Designing a minibinder for a bacterial methylated-DNA--protein-cysteine methyltransferase

This site asks a binder to cover nonpolar groups while accommodating the charges around them. On the target, Ala90, Pro95, Leu100 and Cys108 offer greasy surface, flanked by acidic Asp73, Glu89 and Glu98 and basic Arg71. All structures and binding effects described here are predicted by a model, and none is an experimental result.

The target, a bacterial methylated-DNA--protein-cysteine methyltransferase: MTARFESPIGRMSVTSSDQGLCYVGLPRANGRGLEGWRRRHAIEESHTVGGDSNREAIEQIVSFLDGRRERFDLALDLRGTPFQIEVYEAVASIPYGERLSYGAIADCIGRPAAVRAVGMANGANPLPLIIPCHRVVGKDGQLQGYSGGLGLKRKLLAMESASVTRQGAFL

The 85-residue starting binder: MRRRRGESFEEWARRMLKYFMVALELPNEEALEKARESWKTGVNAREARFVDAMMDRILGYQRRGEKLTPEELRRIHEEELRRAL

Modelled complex:
């Protein structure tokens, strides 16, 4: 079940299965959007239940983009090759306001030689924001790519850094 | 991190090792405490205790100024997993 909605960064989409959220469409996604993801994972557009799950996902995504939420609590249906899943799980563990390099992710999954492959998997992430691929950066902090464009990646990182600073100031 | 559908506690706890490996790359205690809380989102009490036990071990090394290698983390993980089963 796919729902479309307006968000602080533009029009987005979410797709859920009976197991959970499986795709998040960023604004201005290129030709590797929802249709490409469906074909790669042999998923047909269906009438499967996802209404309440989509509503909860939408609420959390909007709240996150508004700076009102730092963590997601959603059931996920994360799909990909075994290698992609390893990358996504490591990326998912990066806390709000923190960043890791592509090399650090490769080290964490026990594949230090696979830095380029980590970058490719990170770019193919079906659940941006939820799996925070925007928190993975180049060794010197360089932004090397993002499915929603480097402008959005920069904005997300800036939002998270400002929120962390504000929290520290309050304490 | 929630367990997947059909995933046993042991399977989940073994999968969590990747998350604990990420902890080795975090810059300070504040970042580690944020990770602890994030990783407990949506989990049950048994899972939360396992995350807490692991993070207490990791923070112990950091507070003592001792290096925690990936190999030693794997050993600690097996110890805590055995205790939790």
């Amino acid at each position: 079940m796919t729902a479309r909605f307006e968000s602080p960064i533009g029009r987005m989409s979410v797709t859920s299965s009976d197991q959970g959220l499986c795709y998040v469409g960023l604004p201005r996604a290129n030709g590797r959007g929802l249709e490409g993801w469906r074909r790669r994972h042999a998923i047909e557009e269906s009438h499967t239940v996802g209404g309440d799950s989509n509503r909860e996902a939408i609420e959390q995504i909007v709240s996150f983009l508004d700076g009102r939420r730092e963590r997601f609590d959603l059931a996920l249906d994360l799909r990909g090759t075994p290698f992609q899943i390893e990358v996504y799980e490591a990326v998912a563990s990066i806390p709000y306001g923190e960043r890791l390099s592509y090399g650090a992710i490769a080290d964490c999954i026990g594949r230090p030689a696979a830095v380029r492959a980590v970058g490719m998997a990170n770019g193919a992430n079906p659940l941006p924001l939820i799996i925070p691929c925007h928190r993975v950066v180049g060794k010197d902090g360089q932004l090397q790519g993002y499915s929603g464009g480097l402008g959005l990646k920069r904005k997300l990182l800036a939002m998270e850094s400002a929120s962390v600073t504000r929290q520290g100031a309050f304490l | 991190m929630r367990r997947r559908r059909g995933e046993s506690f042991e399977e989940w706890a073994r999968r969590m090792l990747k998350y604990f490996m990420v902890a080795l790359e975090l810059p300070n205690e504040e970042a580690l405490e944020k990770a602890r809380e994030s990783w407990k989102t949506g989990v049950n009490a048994r899972e939360a205790r396992f995350v807490d036990a692991m993070m207490d071990r990791i923070l112990g090394y950091q507070r003592r100024g001792e290096k925690l290698t990936p190999e030693e983390l794997r050993r600690i993980h097996e110890e805590e997993l055995r205790r939790a089963l």

The binder meets the site with two helices and neighboring loops. Each mutant is made from the running best, initially this design, and compared with it. Every mutation is in the binder; residues numbered above 70 here are the target's.

The first mutant has phenylalanine in place of Arg2, glutamate in place of Arg5, lysine in place of Leu26 and aspartate in place of Thr41. It is expected to be a much weaker binder, and has no reliable pose. The target's Asp73 loses its salt-bridge partner, Arg2, and its neighbor Thr41 turns acidic, so repulsion may contribute.

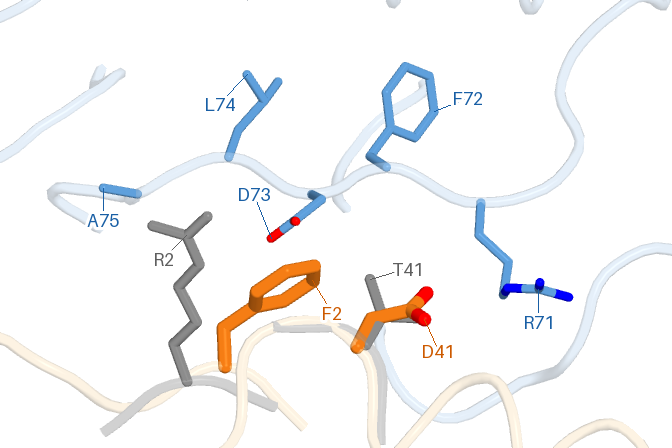
Phenylalanine in place of Arg2 and aspartate in place of Thr41, overlaid on the earlier pose near Arg71 and Asp73, with old side chains gray, new ones orange and target residues blue. Only one of the repeated predictions is pictured each time, with dashes for its possible hydrogen bonds; only those that persist from model to model count as bonds in the text.

With aspartate in place of Arg2, phenylalanine in place of Tyr19 and isoleucine in place of Val22, predicted binding is greatly reduced. Phe19 preserves the packing on Glu89 and Ser93, but Ile22 loses Ser93, and Asp2 finds no lasting partner. The unchanged Lys34 also lets go of Tyr96 and Glu98, so the disturbance spreads beyond the mutated residues.

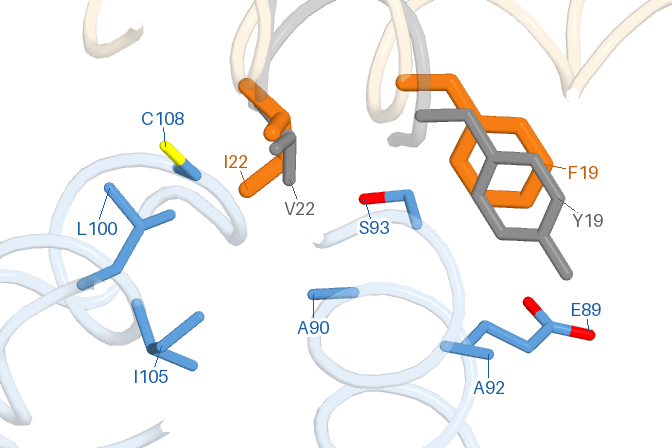
Isoleucine in place of Val22 and phenylalanine in place of Tyr19, with target Glu89, Ser93, Leu100 and Cys108.

Glutamate in place of Arg2, glutamine in place of Arg5, lysine in place of Met21 and tyrosine in place of Lys34 give a mutant far inferior by the score. Its placement is uncertain. The charges that paired with Asp73 and Glu98 are both gone, and a charged side chain replaces the methionine that lay against Cys108.

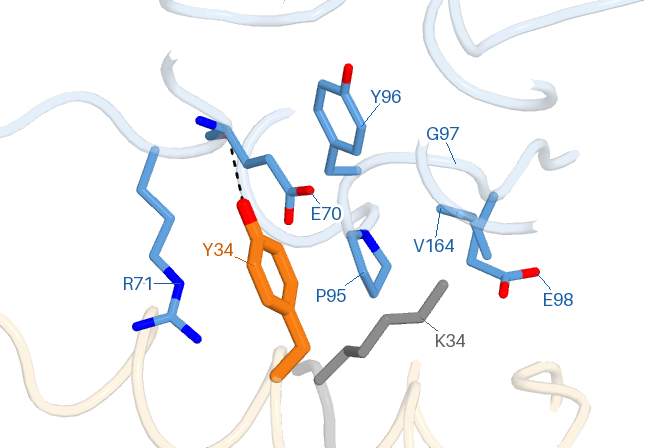
Tyrosine in place of Lys34, with target Tyr96 and Glu98.

Leucine in place of Arg4, tryptophan in place of Met21 and leucine in place of Lys34 are predicted to destabilize the complex severely. No dependable pose emerges. Leucine can reproduce neither Arg4's salt bridge to Glu89 nor Lys34's bonds to Glu98 and the Tyr96 backbone, which may outweigh any added nonpolar surface.

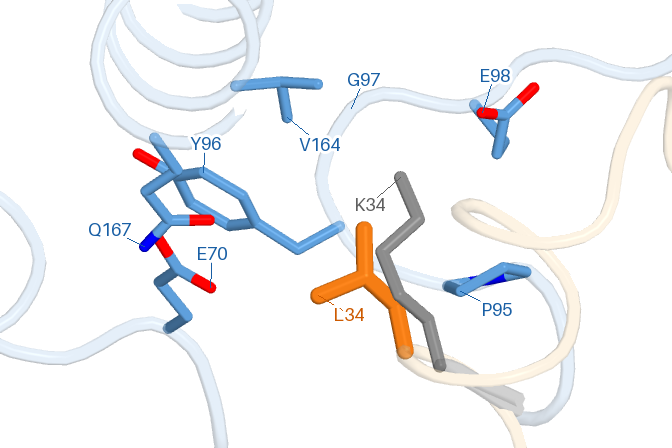
Leucine in place of Lys34, with target Pro95, Tyr96 and Glu98.

The next mutant carries histidine in place of Arg2, isoleucine in place of Met21, glutamine in place of Glu25 and lysine in place of Leu26. Predicted binding is sharply reduced, with no clear docking position. Gln25 removes a negative charge near the target's Asp107, but mostly neutral histidine is probably a poor partner for Asp73, and lysine a poor cover for Pro95.

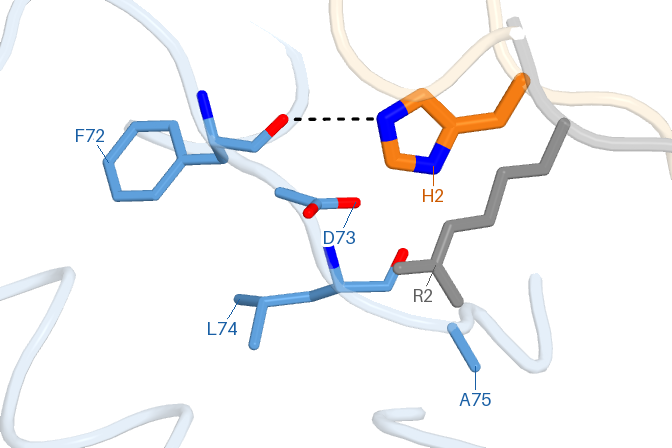
Histidine in place of Arg2, with target Asp73 and Leu74.

Tyrosine in place of Met1, aspartate in place of Arg2, tyrosine in place of Val22 and asparagine in place of Ser38 make an expected far weaker binder. The model cannot place it reliably. Val22, on the first helix, fitted among Ala90, Ser93, Leu100 and Cys108, where a ring may be too large, although the charge reversal at position 2 is also suspect.

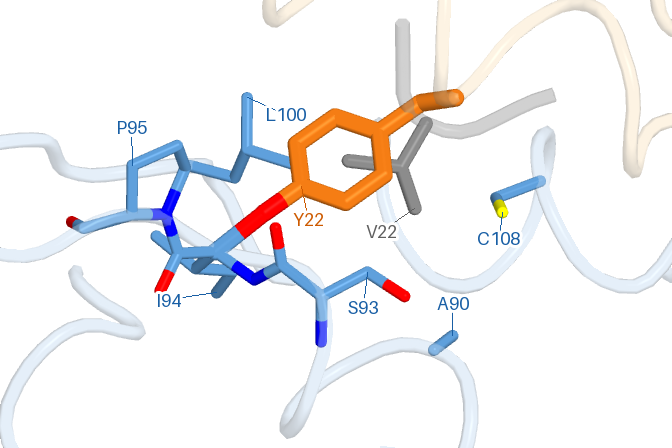
Tyrosine in place of Val22, with target Ala90, Ser93, Leu100 and Cys108.

With aspartate in place of Arg4, glutamine in place of Ala31 and aspartate in place of Glu37, the mutant is greatly inferior by the score. Its pose is unresolved. Asp4 would offer like charge to Glu89, and Gln31 adds bulk where alanine sat against Glu98; either could be costly.

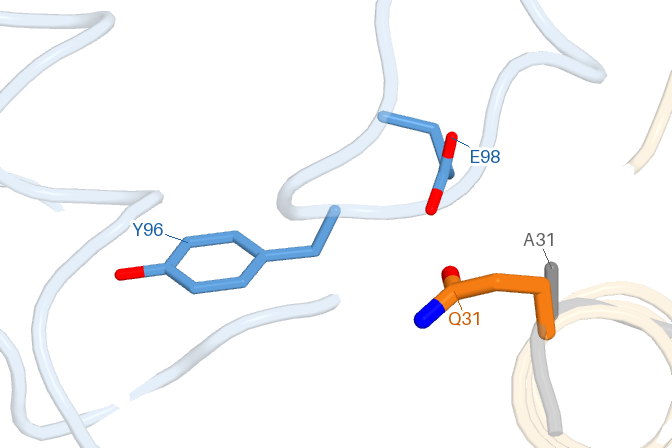
Glutamine in place of Ala31, with target Tyr96 and Glu98.

Methionine in place of Val22, valine in place of Lys34, tyrosine in place of Trp39 and tyrosine in place of Gly42 are predicted to destabilize the complex greatly. Without a trustworthy pose the cause stays open, but valine cannot pair with Glu98, and methionine lengthens a side chain already surrounded by target residues.

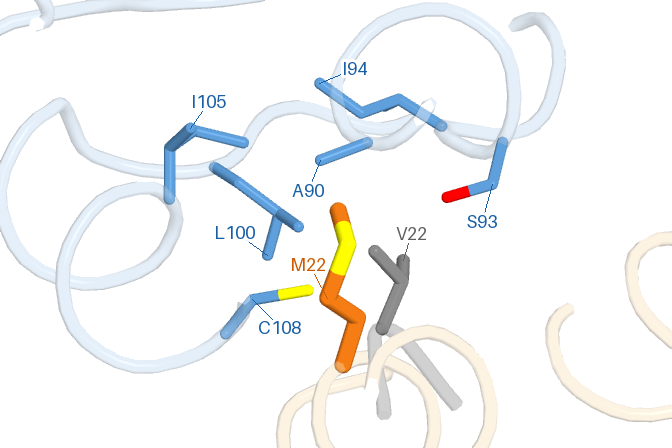
Methionine in place of Val22, with target Ala90, Leu100 and Cys108.

For alanine in place of Lys18, glutamate in place of Val22, glutamate in place of Ala31 and arginine in place of Gly42, predicted binding is much reduced. Again the arrangement is uncertain. Lys18's salt bridge to Glu89 is removed, and the old pose would put one new carboxylate in the nonpolar patch and another beside Glu98.

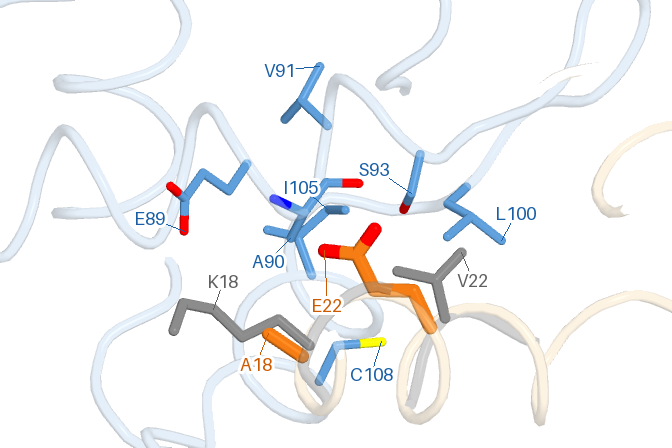
Glutamate in place of Val22 and alanine in place of Lys18, overlaid on the earlier pose near target Glu89, Ala90 and Leu100.

Tyrosine in place of Arg4 is predicted to stabilize the complex, and this mutant becomes the running best. The loop residue trades its salt bridge to Glu89 for a hydrogen bond and gains packing on Leu78, while Met1 slips from Ala92. The ring and hydroxyl together seem to suit a spot where an acid adjoins nonpolar surface.

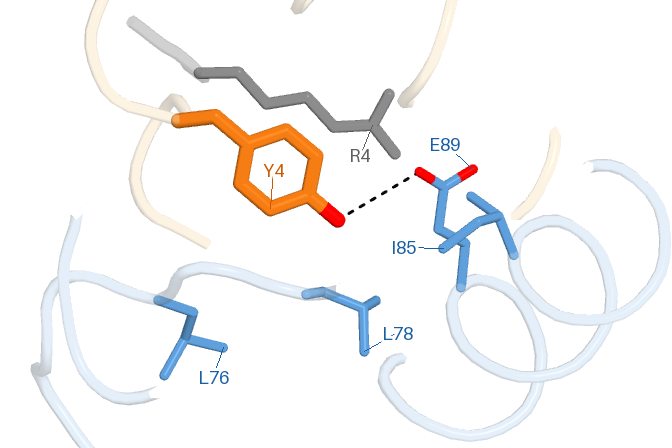
Tyrosine in place of Arg4, with target Leu78 and Glu89.

Leucine in place of Val22, asparagine in place of Glu25, arginine in place of Lys34 and aspartate in place of Glu37 yield a mutant far inferior by the score. Arg34 keeps lysine's bonds and reaches Val164. However, Leu22 loses Ala90 and Ser93, Asn25 retains only Leu100, and Lys18 and Met21 give up packing on Glu86 and Cys108. The first helix appears less well seated.

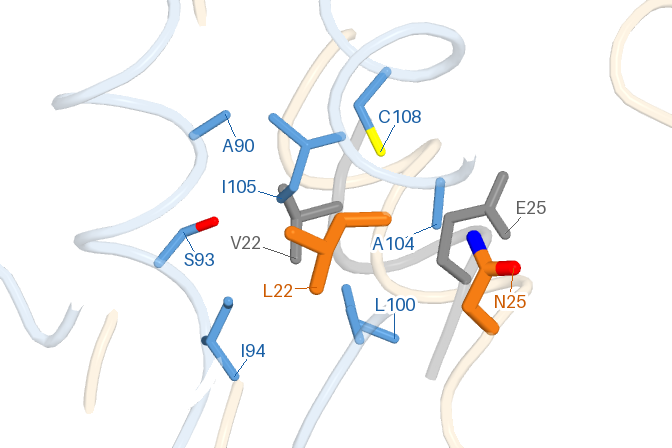
Leucine in place of Val22 and asparagine in place of Glu25, with target Ala90, Leu100 and Cys108.

With tryptophan in place of Met1, the mutant is expected to be a weaker binder. Methionine only grazed Ala92, whereas tryptophan rests on Leu76 and Ile130. These added contacts do not explain the decline.

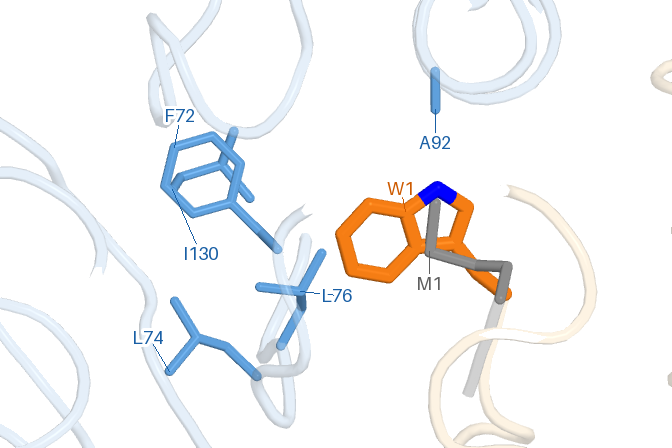
Tryptophan in place of Met1, with target Leu76, Ala92 and Ile130.

Lysine in place of Arg5, threonine in place of Lys18 and arginine in place of Lys34 improve predicted binding, and all three are carried forward. Lys5 stays against the target's Gln19 but loses a hydrogen bond to the backbone of the target's Asp18. Thr18 gives up the Glu89 salt bridge and packs on Glu89 and Ala90, while Tyr19 gains a hydrogen bond to Glu89. Arg34 again adds Val164 to lysine's contacts. Broader packing may compensate for the lost bonds, though no single mutation can be credited.

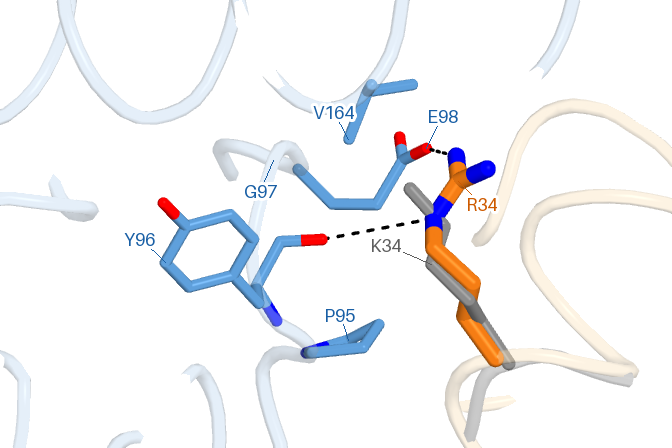
Arginine in place of Lys34, with target Tyr96, Glu98 and Val164.

Alanine in place of Glu37 leaves predicted binding essentially unchanged and is not kept. Both side chains merely brush Arg71, and Thr41's loss of packing there has little apparent effect. The glutamate's charge seems to contribute little.

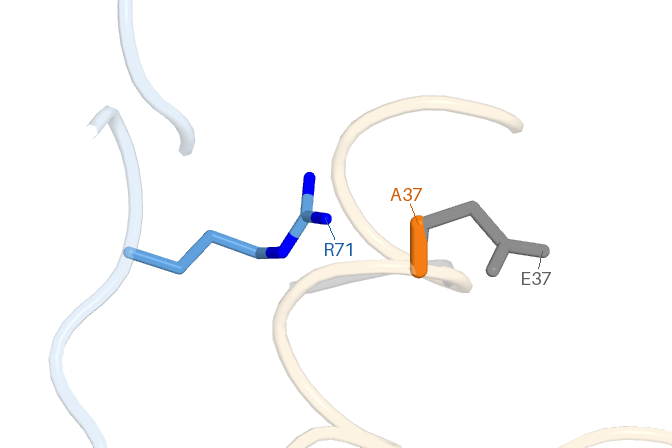
Alanine in place of Glu37, with target Arg71.

Phenylalanine in place of Ala35 gives a mutant expected to be a much weaker binder. The ring keeps Pro95 and adds Ser93, but Tyr4 loses packing on Leu76, Lys5 on the target's Gln19, and Thr18 on Glu89. Bulk on the second helix probably pries the binder away elsewhere.

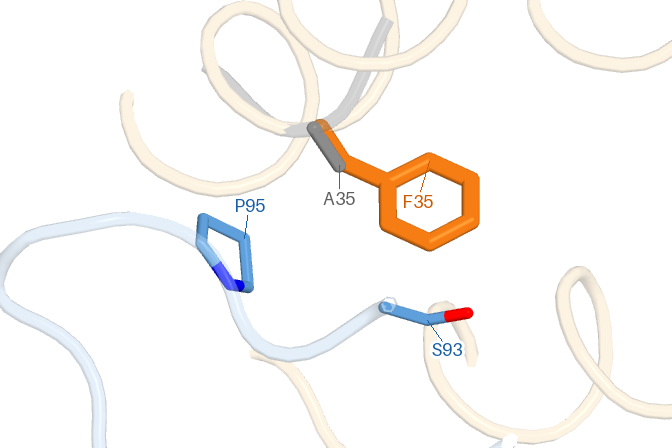
Phenylalanine in place of Ala35, with target Ser93 and Pro95.

Alanine in place of Tyr19, alanine in place of Glu25, tyrosine in place of Trp39 and valine in place of Thr41 make a mutant superior by the score, and all are kept. Ala19 surrenders Glu89 and Ala92, and Ala25 touches only Leu100 but removes the like charge near Asp107. Tyr39 preserves the hydrogen bond to the Ser93 backbone. Val41 packs on Arg71 and Asp73 without threonine's hydrogen bond, and Val22 gains Ile94. Reduced repulsion and a closer fit are plausible causes, but were not tested separately.

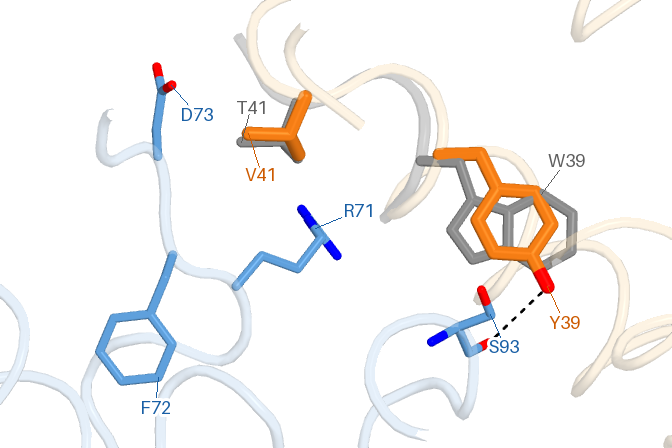
Valine in place of Thr41 and tyrosine in place of Trp39, with target Arg71, Asp73 and Ser93.

This mutant is the overall best, with a confidently modelled interface and predicted binding greatly improved over the start.

Its sequence: MRRYKGESFEEWARRMLTAFMVALALPNEEALERARESYKVGVNAREARFVDAMMDRILGYQRRGEKLTPEELRRIHEEELRRAL

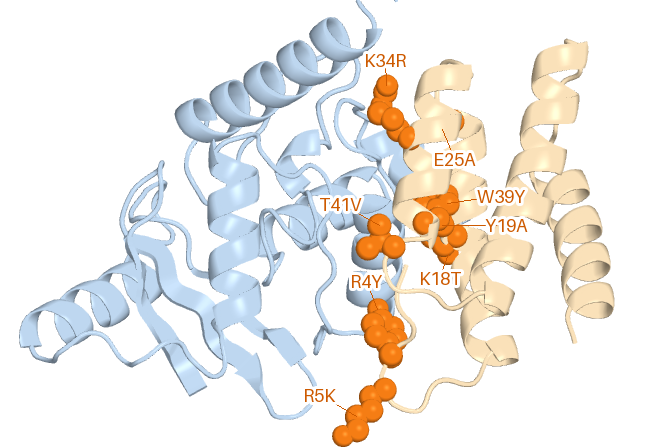
The final complex, with the target pale blue, the binder pale orange and side chains differing from the start as orange spheres.

The predictions favor a compact nonpolar center with polar anchors around it. On the binder, Val22 covers the target's Ala90, Ser93, Ile94 and Cys108, supported by Met21 on Cys108 and Leu26 on Pro95. Arg2, Arg15 and Arg34 pair with Asp73, Glu89 and Glu98, respectively. Every mutant altering position 2 or 22, or removing the charge at 34, fared far worse, though always with other mutations present.

The clearest single preferences are for tyrosine at binder position 4, hydrogen bonding to Glu89, and alanine over phenylalanine at 35. Position 39 accommodates an aromatic donor to the Ser93 backbone, and small neutral residues serve at 18, 19, 25 and 41. The predictions argue against acids facing the target's carboxylates and against bulk at 1, 22 or 35, even when it adds contacts.